# Reading a nanobody interface on proline reductase, one replacement at a time

The target is proline reductase from Bacillota, possibly just one domain of it, and the binder is a nanobody. Residues are numbered sequentially along each chain as shown.

Target: MVVTINSAPPIAHMDKDLTEARVAFITTAGIRLKSDPAFETKKGDPSFRLIPGDVDYADLTVNHDHYDTKDALEDINLVFPLDILRQFANEGRIGQVAPRHFGLMGYIPQVKKLMNKTAPAIADQLVADQVDIALLSPG

Starting nanobody: EVKLVESGGGLVQPGGSLRLSCAASGSISSFNAVGWYRQTPGKQRDLVADIMRSGRINYGDSVKGRFTISRDNTKNTVYLQMNSLKPEDTAVYYCYGLYKGYTTYWGQGTQVTVSS

This is the structural model for those sequences.
């Protein structure tokens, strides 16, 4: 899924060549740095976590489900294929990988907070980072 | 509830230096990112520099090598050391914080003017 940034100043336009585009991921699979606080999984969590564009996958985790620990890296790679995005940038197929990416929970019943705080905060960061394309990766 | 207060702006000659400070009324260790943006009239905001919770620092392309961001978590203060200032660095500089992954805070801004 490709999402064009359109909520604020005209930073990215559809006429910009993909080979010049700065691309960010937004994932709802609960991905975060191991060093960040865990998401609230039972009641849901409207917050996001920042993921550095140059992150080592070994520093990432997904939900605190110990049953899935051995498969965590494979699961992350399926829903957050940052290494593929890096490859595209190295091959000149996109302009560059954005400096930060966004992890959210897949279960967010706090719709008002999501719409009125979380989404605007993500948009502010995307605009500030001059991101042209945000890819949504559902969990 | 969290307030960000900038200080250190002013008038400086090209080639000069300034140090900006941003005092937070709450713990900056709770912020996912803290840092500085700047804006000139009629233009969009530009990232100057920020520090993510992980410790990763990001700089805008036009300030790399000239500006240094740092933080002091015990004083809840973020600093921006600006060296080798140019006229194009003239802007209002805003302290910025992303709090708890859904709340953004902005300071009131401090004017930096680089002029002969």
């Amino acid at each position: 899924m490709v999402v064009t940034i359109n909520s604020a100043p005209p930073i990215a336009h559809m006429d910009k060549d993909l080979t010049e585009a700065r691309v960010a991921f937004i994932t709802t699979a609960g991905i975060r740095l191991k060093s960040d606080p865990a998401f609230e999984t039972k009641k849901g969590d409207p917050s996001f976590r920042l993921i550095p564009g140059d992150v080592d996958y070994a520093d990432l985790t997904v939900n605190h489900d110990h049953y899935d620990t051995k498969d965590a890296l494979e699961d992350i790679n399926l829903v957050f294929p940052l290494d593929i995005l890096r490859q595209f940038a190295n091959e000149g197929r996109i302009g560059q990988v954005a400096p930060r990416h966004f992890g959210l929970m897949g279960y967010i019943p706090q719709v008002k907070k999501l719409m009125n705080k979380t989404a605007p905060a993500i948009a502010d960061q995307l605009v500030a980072d001059q991101v042209d394309i945000a890819l949504l990766s559902p969990g | 509830e969290v307030k960000l207060v900038e200080s250190g702006g002013g008038l400086v000659q090209p080639g000069g230096s300034l140090r900006l400070s941003c005092a937070a009324s709450g713990s900056i260790s709770s912020f996912n990112a803290v840092g500085w943006y700047r804006q000139t009239p009629g233009k969009q905001r530009d990232l100057v520099a920020d520090i993510m919770r992980s410790g990763r620092i990001n700089y805008g392309d036009s300030v790399k090598g000239r500006f240094t961001i740092s933080r002091d978590n015990t004083k809840n203060t973020v600093y921006l050391q600006m060296n080798s200032l140019k006229p194009e660095d003239t802007a209002v500089y805003y302290c910025y914080g992303l709090y708890k992954g859904y709340t953004t805070y902005w300071g009131q801004g401090t004017q930096v003017t680089v002029s002969s």

Every structure here is computed, and every binding change reflects how a structure prediction model scores that variant's interface; nothing has been measured.

## CDR2 position 56 and the CDR3 loop

The first candidate carries Arg56Pro in CDR2 and Thr104Pro in CDR3. Compared with the starting design, the pair is predicted to reduce affinity for the target. Arg56 lies against the target's Pro52 and forms a salt bridge with its Asp54, while Thr104 only grazes Ala121 and Asp124. The model settles on no reliable pose for the variant, so its new contacts can't be read. One likely factor is that proline has no charge to offer Asp54. The starting design remains the current lead.

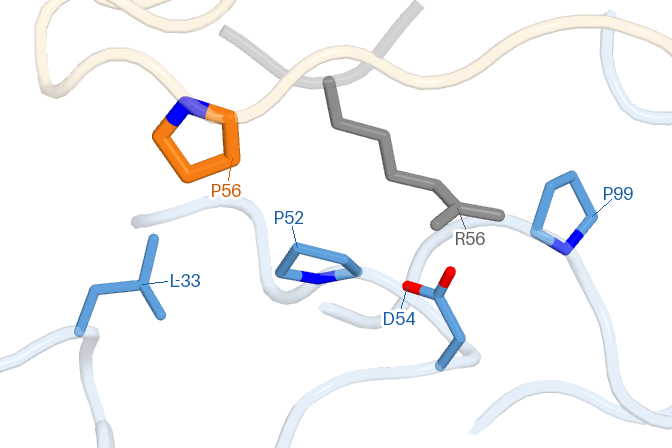
Arg56Pro, with the target's Leu33, Pro52, Asp54 and Pro99; old side chain gray, new one orange, target residues blue. The close-ups each come from a single predicted structure, whose polar contacts are dashed; some don't hold up in repeat predictions, and the text doesn't count them.

The next candidate has two CDR3 replacements, Leu98Phe and Tyr102Leu. Predicted binding change for the pair: an increase. Phe98 keeps Leu98's contacts with the target's Phe48 and Leu50. Leu102 gives up Tyr102's contacts with Lys117 and Thr118, keeps Ser47 and adds Pro46. Leucine's greasy side chain may suit Pro46, but the two replacements can't be separated. This becomes the current lead.

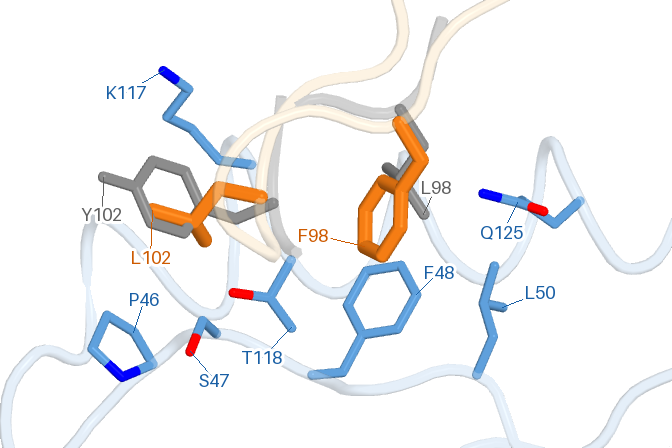
Leu98Phe and Tyr102Leu, with the target's Pro46, Ser47, Phe48, Leu50, Lys117, Thr118 and Gln125.

Arg53Lys in CDR2 now joins Leu102Gly in CDR3. Applied to the current lead, this pair strongly disfavors binding in the prediction. Arg53 had packed against the target's Pro37, and Leu102 against Pro46 and Ser47. The model again gives no pose firm enough to read. Glycine has no side chain to replace leucine's contacts, which may be part of the trouble; Arg53Lys keeps the positive charge, so its share is unclear. The lead stays.

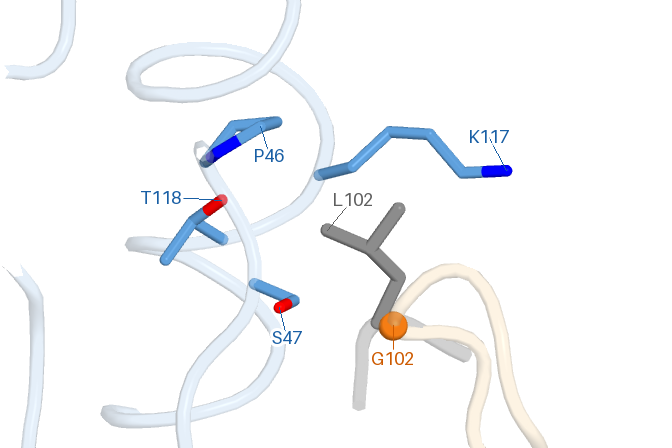
Leu102Gly laid onto the earlier design's pose, with the target's Pro46, Ser47, Lys117 and Thr118.

## CDR2 around Asp54 and Asp59

This candidate combines Ser54Ala and Arg56Tyr in CDR2 with Thr104Gln in CDR3. Compared with the current lead, it is predicted to enhance affinity for the target. Tyr56 trades the arginine's salt bridge with Asp54 for broad packing on the target's Pro52, Asp54, Val55 and Asp59, plus hydrogen bonds to Asp59 and to the backbone of Asp56. Gln104 now packs on Ala121, while Ala54 touches Ser35 as lightly as Ser54 did. Tyrosine's mix of aromatic ring and hydroxyl plausibly suits this mixed surface, though no single replacement can take the credit. This is the new lead.

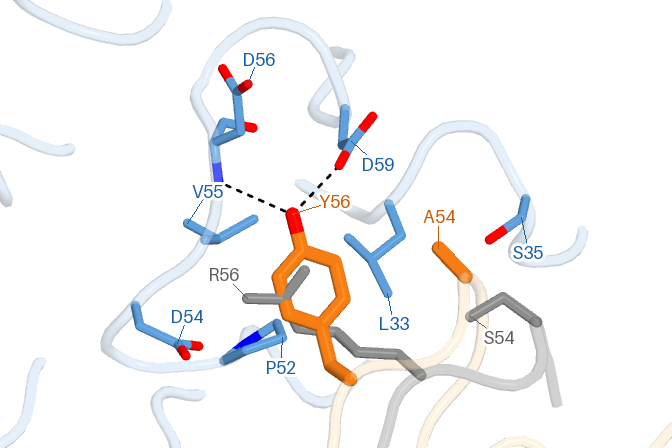
Ser54Ala and Arg56Tyr, with the target's Leu33, Ser35, Pro52, Asp54, Val55, Asp56 and Asp59.

Next come Tyr56Phe in CDR2 and Lys100Ser in CDR3. Predicted binding change: a large decrease. Phe56 still packs on the target's Pro52 and Asp54, but both hydrogen bonds go, as do the contacts with Val55 and Asp59. Ser100, like Lys100, makes only light contact. The missing hydroxyl is a reasonable suspect, since phenylalanine is otherwise so similar. The lead stays.

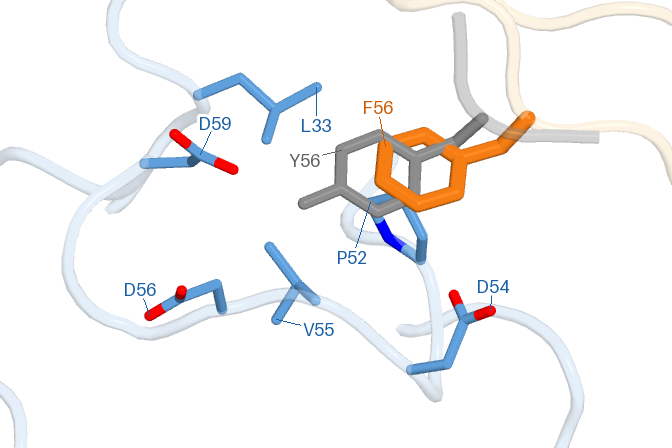
Tyr56Phe, with the target's Leu33, Pro52, Asp54, Val55, Asp56 and Asp59.

Asn58Ser in CDR2 is paired with Tyr96Arg in CDR3. Applied to the current lead, the pair is predicted to be about binding-neutral. Asn58's packing on the target's Pro99 thins to a light touch, while Arg96 keeps the hydrogen bond to Gln125 that Tyr96 made. Both side chains are polar enough to hold that bond, which may be why little changes. The lead is not replaced.

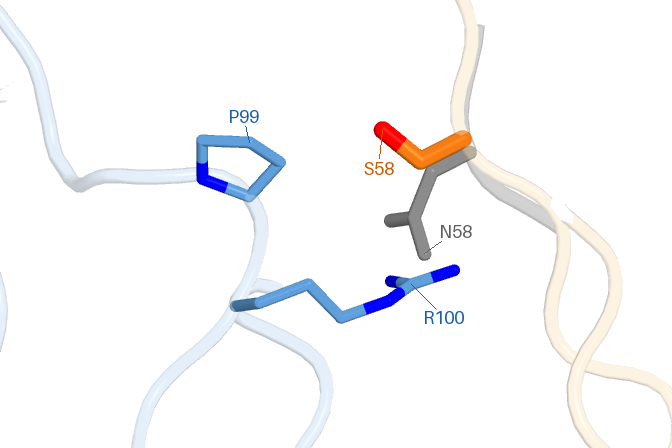
Asn58Ser, with the target's Pro99 and Arg100.

## Arg53, Gly101 and the CDR3 edge

Here the replacements are Arg53Ser in CDR2 and Gly101Asp in CDR3. Compared with the current lead, they are predicted to reduce affinity for the target. Arg53 had a salt bridge with the target's Asp36, packing on Ser35 and Asp36, and a hydrogen bond to the backbone of Ser35; Ser53 keeps only a hydrogen bond to Asp36. Gly101's backbone-to-backbone hydrogen bond with Phe48 also disappears. Serine is shorter and uncharged, a likely handicap beside Asp36, but either replacement could be responsible. The lead stays.

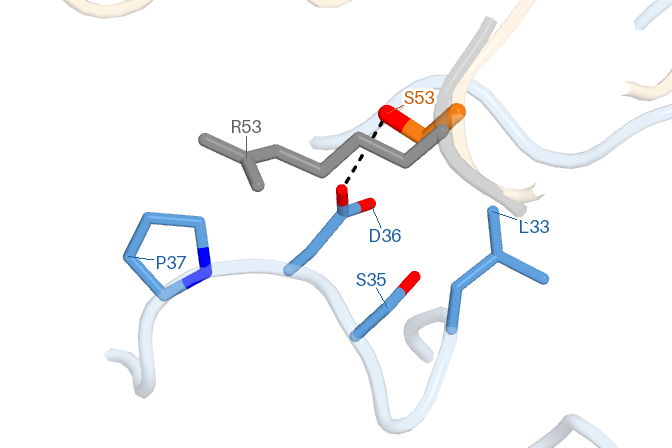
Arg53Ser, with the target's Leu33, Ser35, Asp36 and Pro37.

Two CDR3 positions change together: Tyr96Leu and Gln104Leu. Predicted binding change: a decrease. Leu96 loses the hydrogen bond to the target's Gln125 and barely touches it. Leu104 shifts from packing on Ala121 to packing on Asp124. Leucine's side chain can't form hydrogen bonds, a plausible cost next to polar Gln125 and charged Asp124. The lead is unchanged.

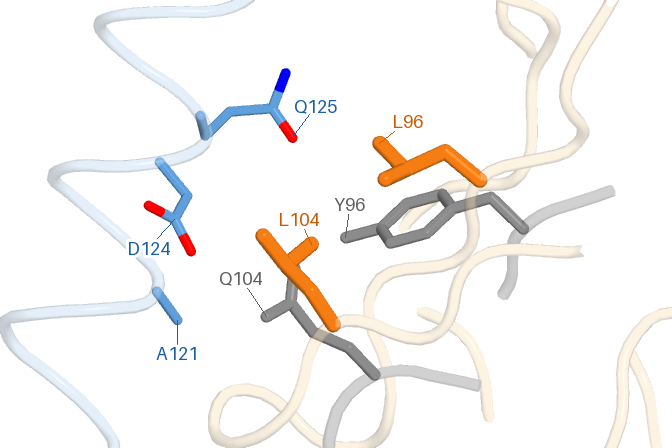
Tyr96Leu and Gln104Leu, with the target's Ala121, Asp124 and Gln125.

## CDR1 meets CDR2

This candidate carries Asn32Asp in CDR1 and Tyr56His in CDR2. Applied to the current lead, it disfavors binding in the prediction. Asn32's hydrogen bond to the target's Asp36 is lost, and His56 retains only the packing on Pro52 out of everything Tyr56 did. Histidine's smaller ring may simply cover less, though Asn32Asp could contribute too. The lead stays.

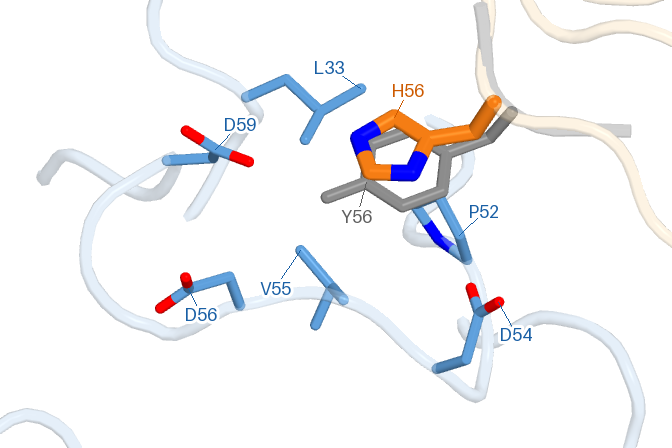
Tyr56His, with the target's Leu33, Pro52, Asp54, Val55, Asp56 and Asp59.

Now three replacements arrive together: Asn32Asp in CDR1, with Arg53Ser and Tyr56Leu in CDR2. Compared with the current lead, they are predicted to reduce affinity for the target by a large margin. Asp32 sits near the target's Asp36, negative facing negative. Ser53 keeps packing on Ser35 and a hydrogen bond to Asp36, without arginine's salt bridge. Leu56 barely touches Asp59. Poor charge matching around Asp36 is a plausible contributor, but the shares can't be divided. The lead stays.

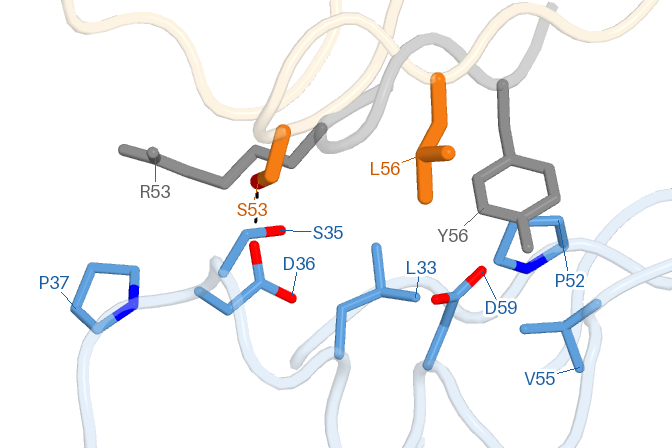
Arg53Ser and Tyr56Leu, with the target's Leu33, Ser35, Asp36, Pro37, Pro52, Val55 and Asp59.

## Position 52 and the target's Arg100

Met52Glu in CDR2 accompanies Phe98Leu in CDR3, which restores the starting residue there. Predicted binding change: an increase. Met52 had packed on the target's Leu50, Ile51 and Pro52; Glu52 keeps only Leu50 but gains a salt bridge with Arg100. Leu98 still packs on Phe48, without Phe98's contact with Leu50. Opposite charges meeting at Arg100 may explain the gain, though Phe98Leu is not ruled out. This becomes the lead.

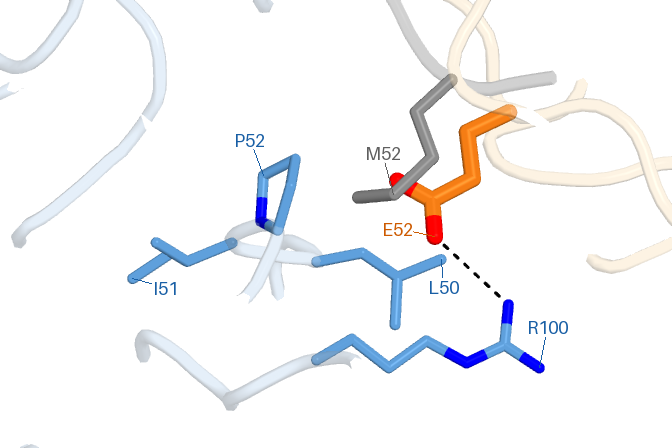
Met52Glu, with the target's Leu50, Ile51, Pro52 and Arg100.

The next set is Asn32Asp in CDR1, Asn58Phe in CDR2 and Leu102Tyr in CDR3. Applied to the current lead, it is predicted to disfavor binding. Phe58 gains packing on the target's Pro99, and Tyr102 adds Lys113, with a hydrogen bond, to the contacts Leu102 already made. Asp32 barely touches Leu50. Meanwhile, the unaltered Glu52 loses its salt bridge with Arg100, which may outweigh the gains. The lead stays.

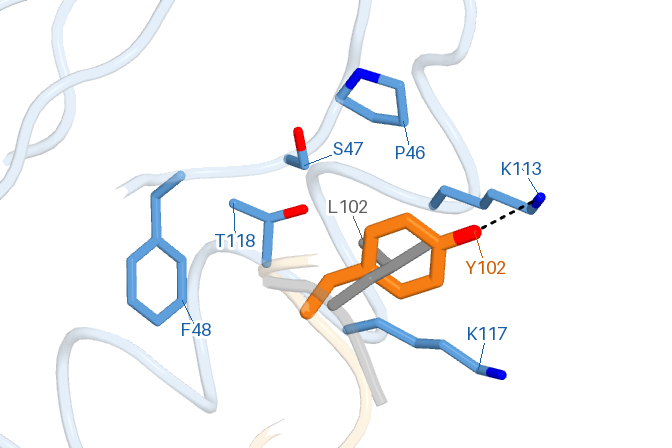
Leu102Tyr, with the target's Pro46, Ser47, Phe48, Lys113, Lys117 and Thr118.

## CDR1 and CDR2 across Leu50

This candidate brings Asn32Tyr and Ala33Leu in CDR1 together with Glu52Gln in CDR2. Compared with the current lead, it is predicted to enhance affinity for the target. Asn32 and Ala33 had made only light contacts. Tyr32 now packs on the target's Pro37 and Arg49, and the binder's Leu33 packs on Leu50. Gln52 gives up the salt bridge with Arg100 but hydrogen-bonds to the backbone of Leu50 while still packing on that residue. Larger CDR1 side chains probably cover more nonpolar surface, but the three replacements are not isolated. This is the new lead.

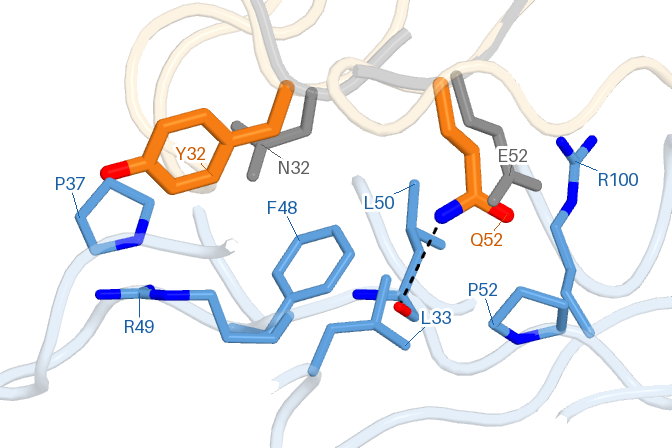
Asn32Tyr and Glu52Gln, with the target's Leu33, Pro37, Phe48, Arg49, Leu50, Pro52 and Arg100.

Gln52Glu and Asn58Phe in CDR2 are tried with Thr103Asp in CDR3. Predicted binding change: a large decrease. Asp103 gains a salt bridge with the target's Lys117, and Phe58 packs on Pro99 and Arg100. Against that, Glu52 loses the hydrogen bond to Leu50's backbone without regaining a salt bridge to Arg100, and the binder's Leu33 no longer packs on Leu50. These losses may matter, but the contacts don't fully explain so large a drop. The lead stays.

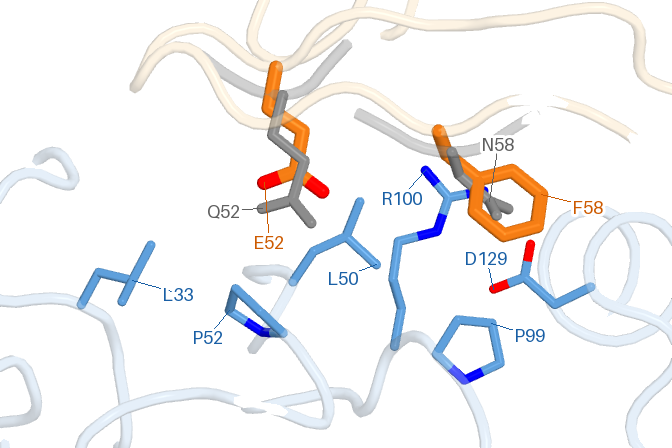
Gln52Glu and Asn58Phe, with the target's Leu33, Leu50, Pro52, Pro99, Arg100 and Asp129.

Leu33Met in CDR1 joins Arg53Pro and Tyr56Phe in CDR2. Applied to the current lead, the trio disfavors binding in the prediction. Met33 still packs on the target's Leu50, and Phe56 still packs on Leu33 and Pro52, as Tyr56 does in this lead. Pro53, however, holds no steady contact, losing Arg53's packing on Pro37 and its hydrogen bond to the backbone of Ser35. Proline's side chain can't form that bond, so position 53 is the likeliest weak point, though not a proven one. The lead stays.

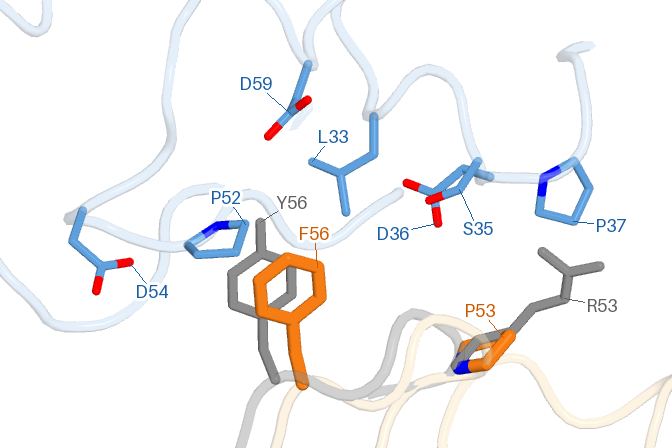
Arg53Pro and Tyr56Phe, with the target's Leu33, Ser35, Asp36, Pro37, Pro52, Asp54 and Asp59.

Leu33Ile in CDR1 is combined with Arg53Gly in CDR2. Compared with the current lead, the pair is predicted to reduce affinity for the target by a large margin. Ile33 preserves the packing on the target's Leu50, whereas Gly53 barely touches Asp36. With no side chain, glycine can't replace arginine's contacts with Ser35 and Pro37, a plausible reason for the drop. The lead stays.

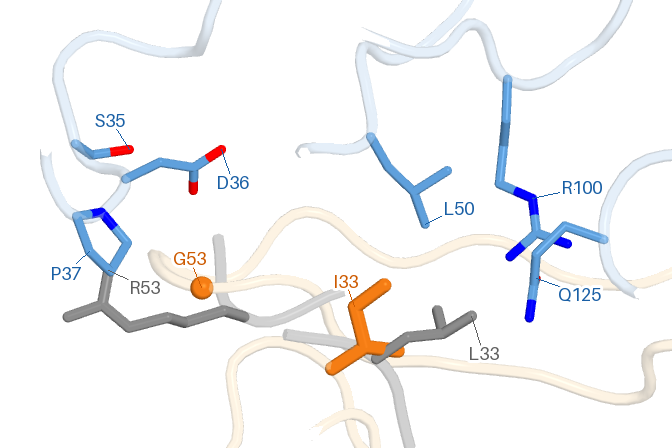
Leu33Ile and Arg53Gly, with the target's Ser35, Asp36, Pro37, Leu50, Arg100 and Gln125.

The best design overall is therefore the one that introduced Asn32Tyr, Ala33Leu and Glu52Gln, and it is predicted to bind far better than the starting nanobody.

Final nanobody: EVKLVESGGGLVQPGGSLRLSCAASGSISSFYLVGWYRQTPGKQRDLVADIQRAGYINYGDSVKGRFTISRDNTKNTVYLQMNSLKPEDTAVYYCYGLYKGLTQYWGQGTQVTVSS

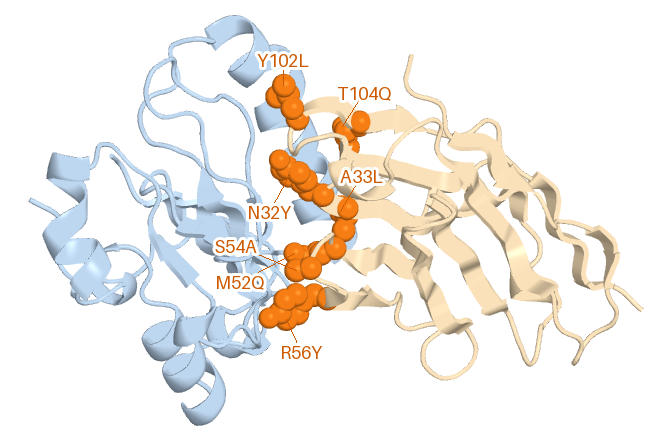
The whole final complex, target pale blue and binder pale orange, with the side chains that differ from the start as orange spheres.

## What this target wants from a binder

The predictions favor arginine at position 53, where it can reach the target's Ser35, Asp36 and Pro37. Lysine, serine, proline and glycine all appear in losing candidates, though always with other replacements. At position 56, they favor tyrosine; proline, phenylalanine, histidine and leucine all come with losses. In the final pose, Tyr56 packs on the target's Leu33 and Pro52, without its earlier hydrogen bonds.

In CDR1, tyrosine at 32 and a nonpolar residue at 33 look favorable against Pro37, Arg49 and Leu50. Aspartate at 32 appears only in losing sets, so negative charge near Asp36 is best avoided. Position 52 depends on context: glutamate arrives with a gain when it replaces methionine, but returning to it from glutamine accompanies a large loss.

In CDR3, leucine at 102 fits beside Pro46 and Ser47, while glycine and tyrosine both appear in losing candidates. Position 98 accepts leucine or phenylalanine. Position 96 seems to need a side chain that can hydrogen-bond to Gln125, as tyrosine and arginine do, and glutamine at 104 suits the Ala121 and Asp124 edge better than proline or leucine appears to. Gly101 is best left alone for its backbone bond with Phe48, as is Asp50, whose salt bridge with Arg100 is present from start to finish but never tested. Extra contacts alone are no guarantee: phenylalanine at 58 adds packing both times it is tried, and both candidates are predicted to bind less well.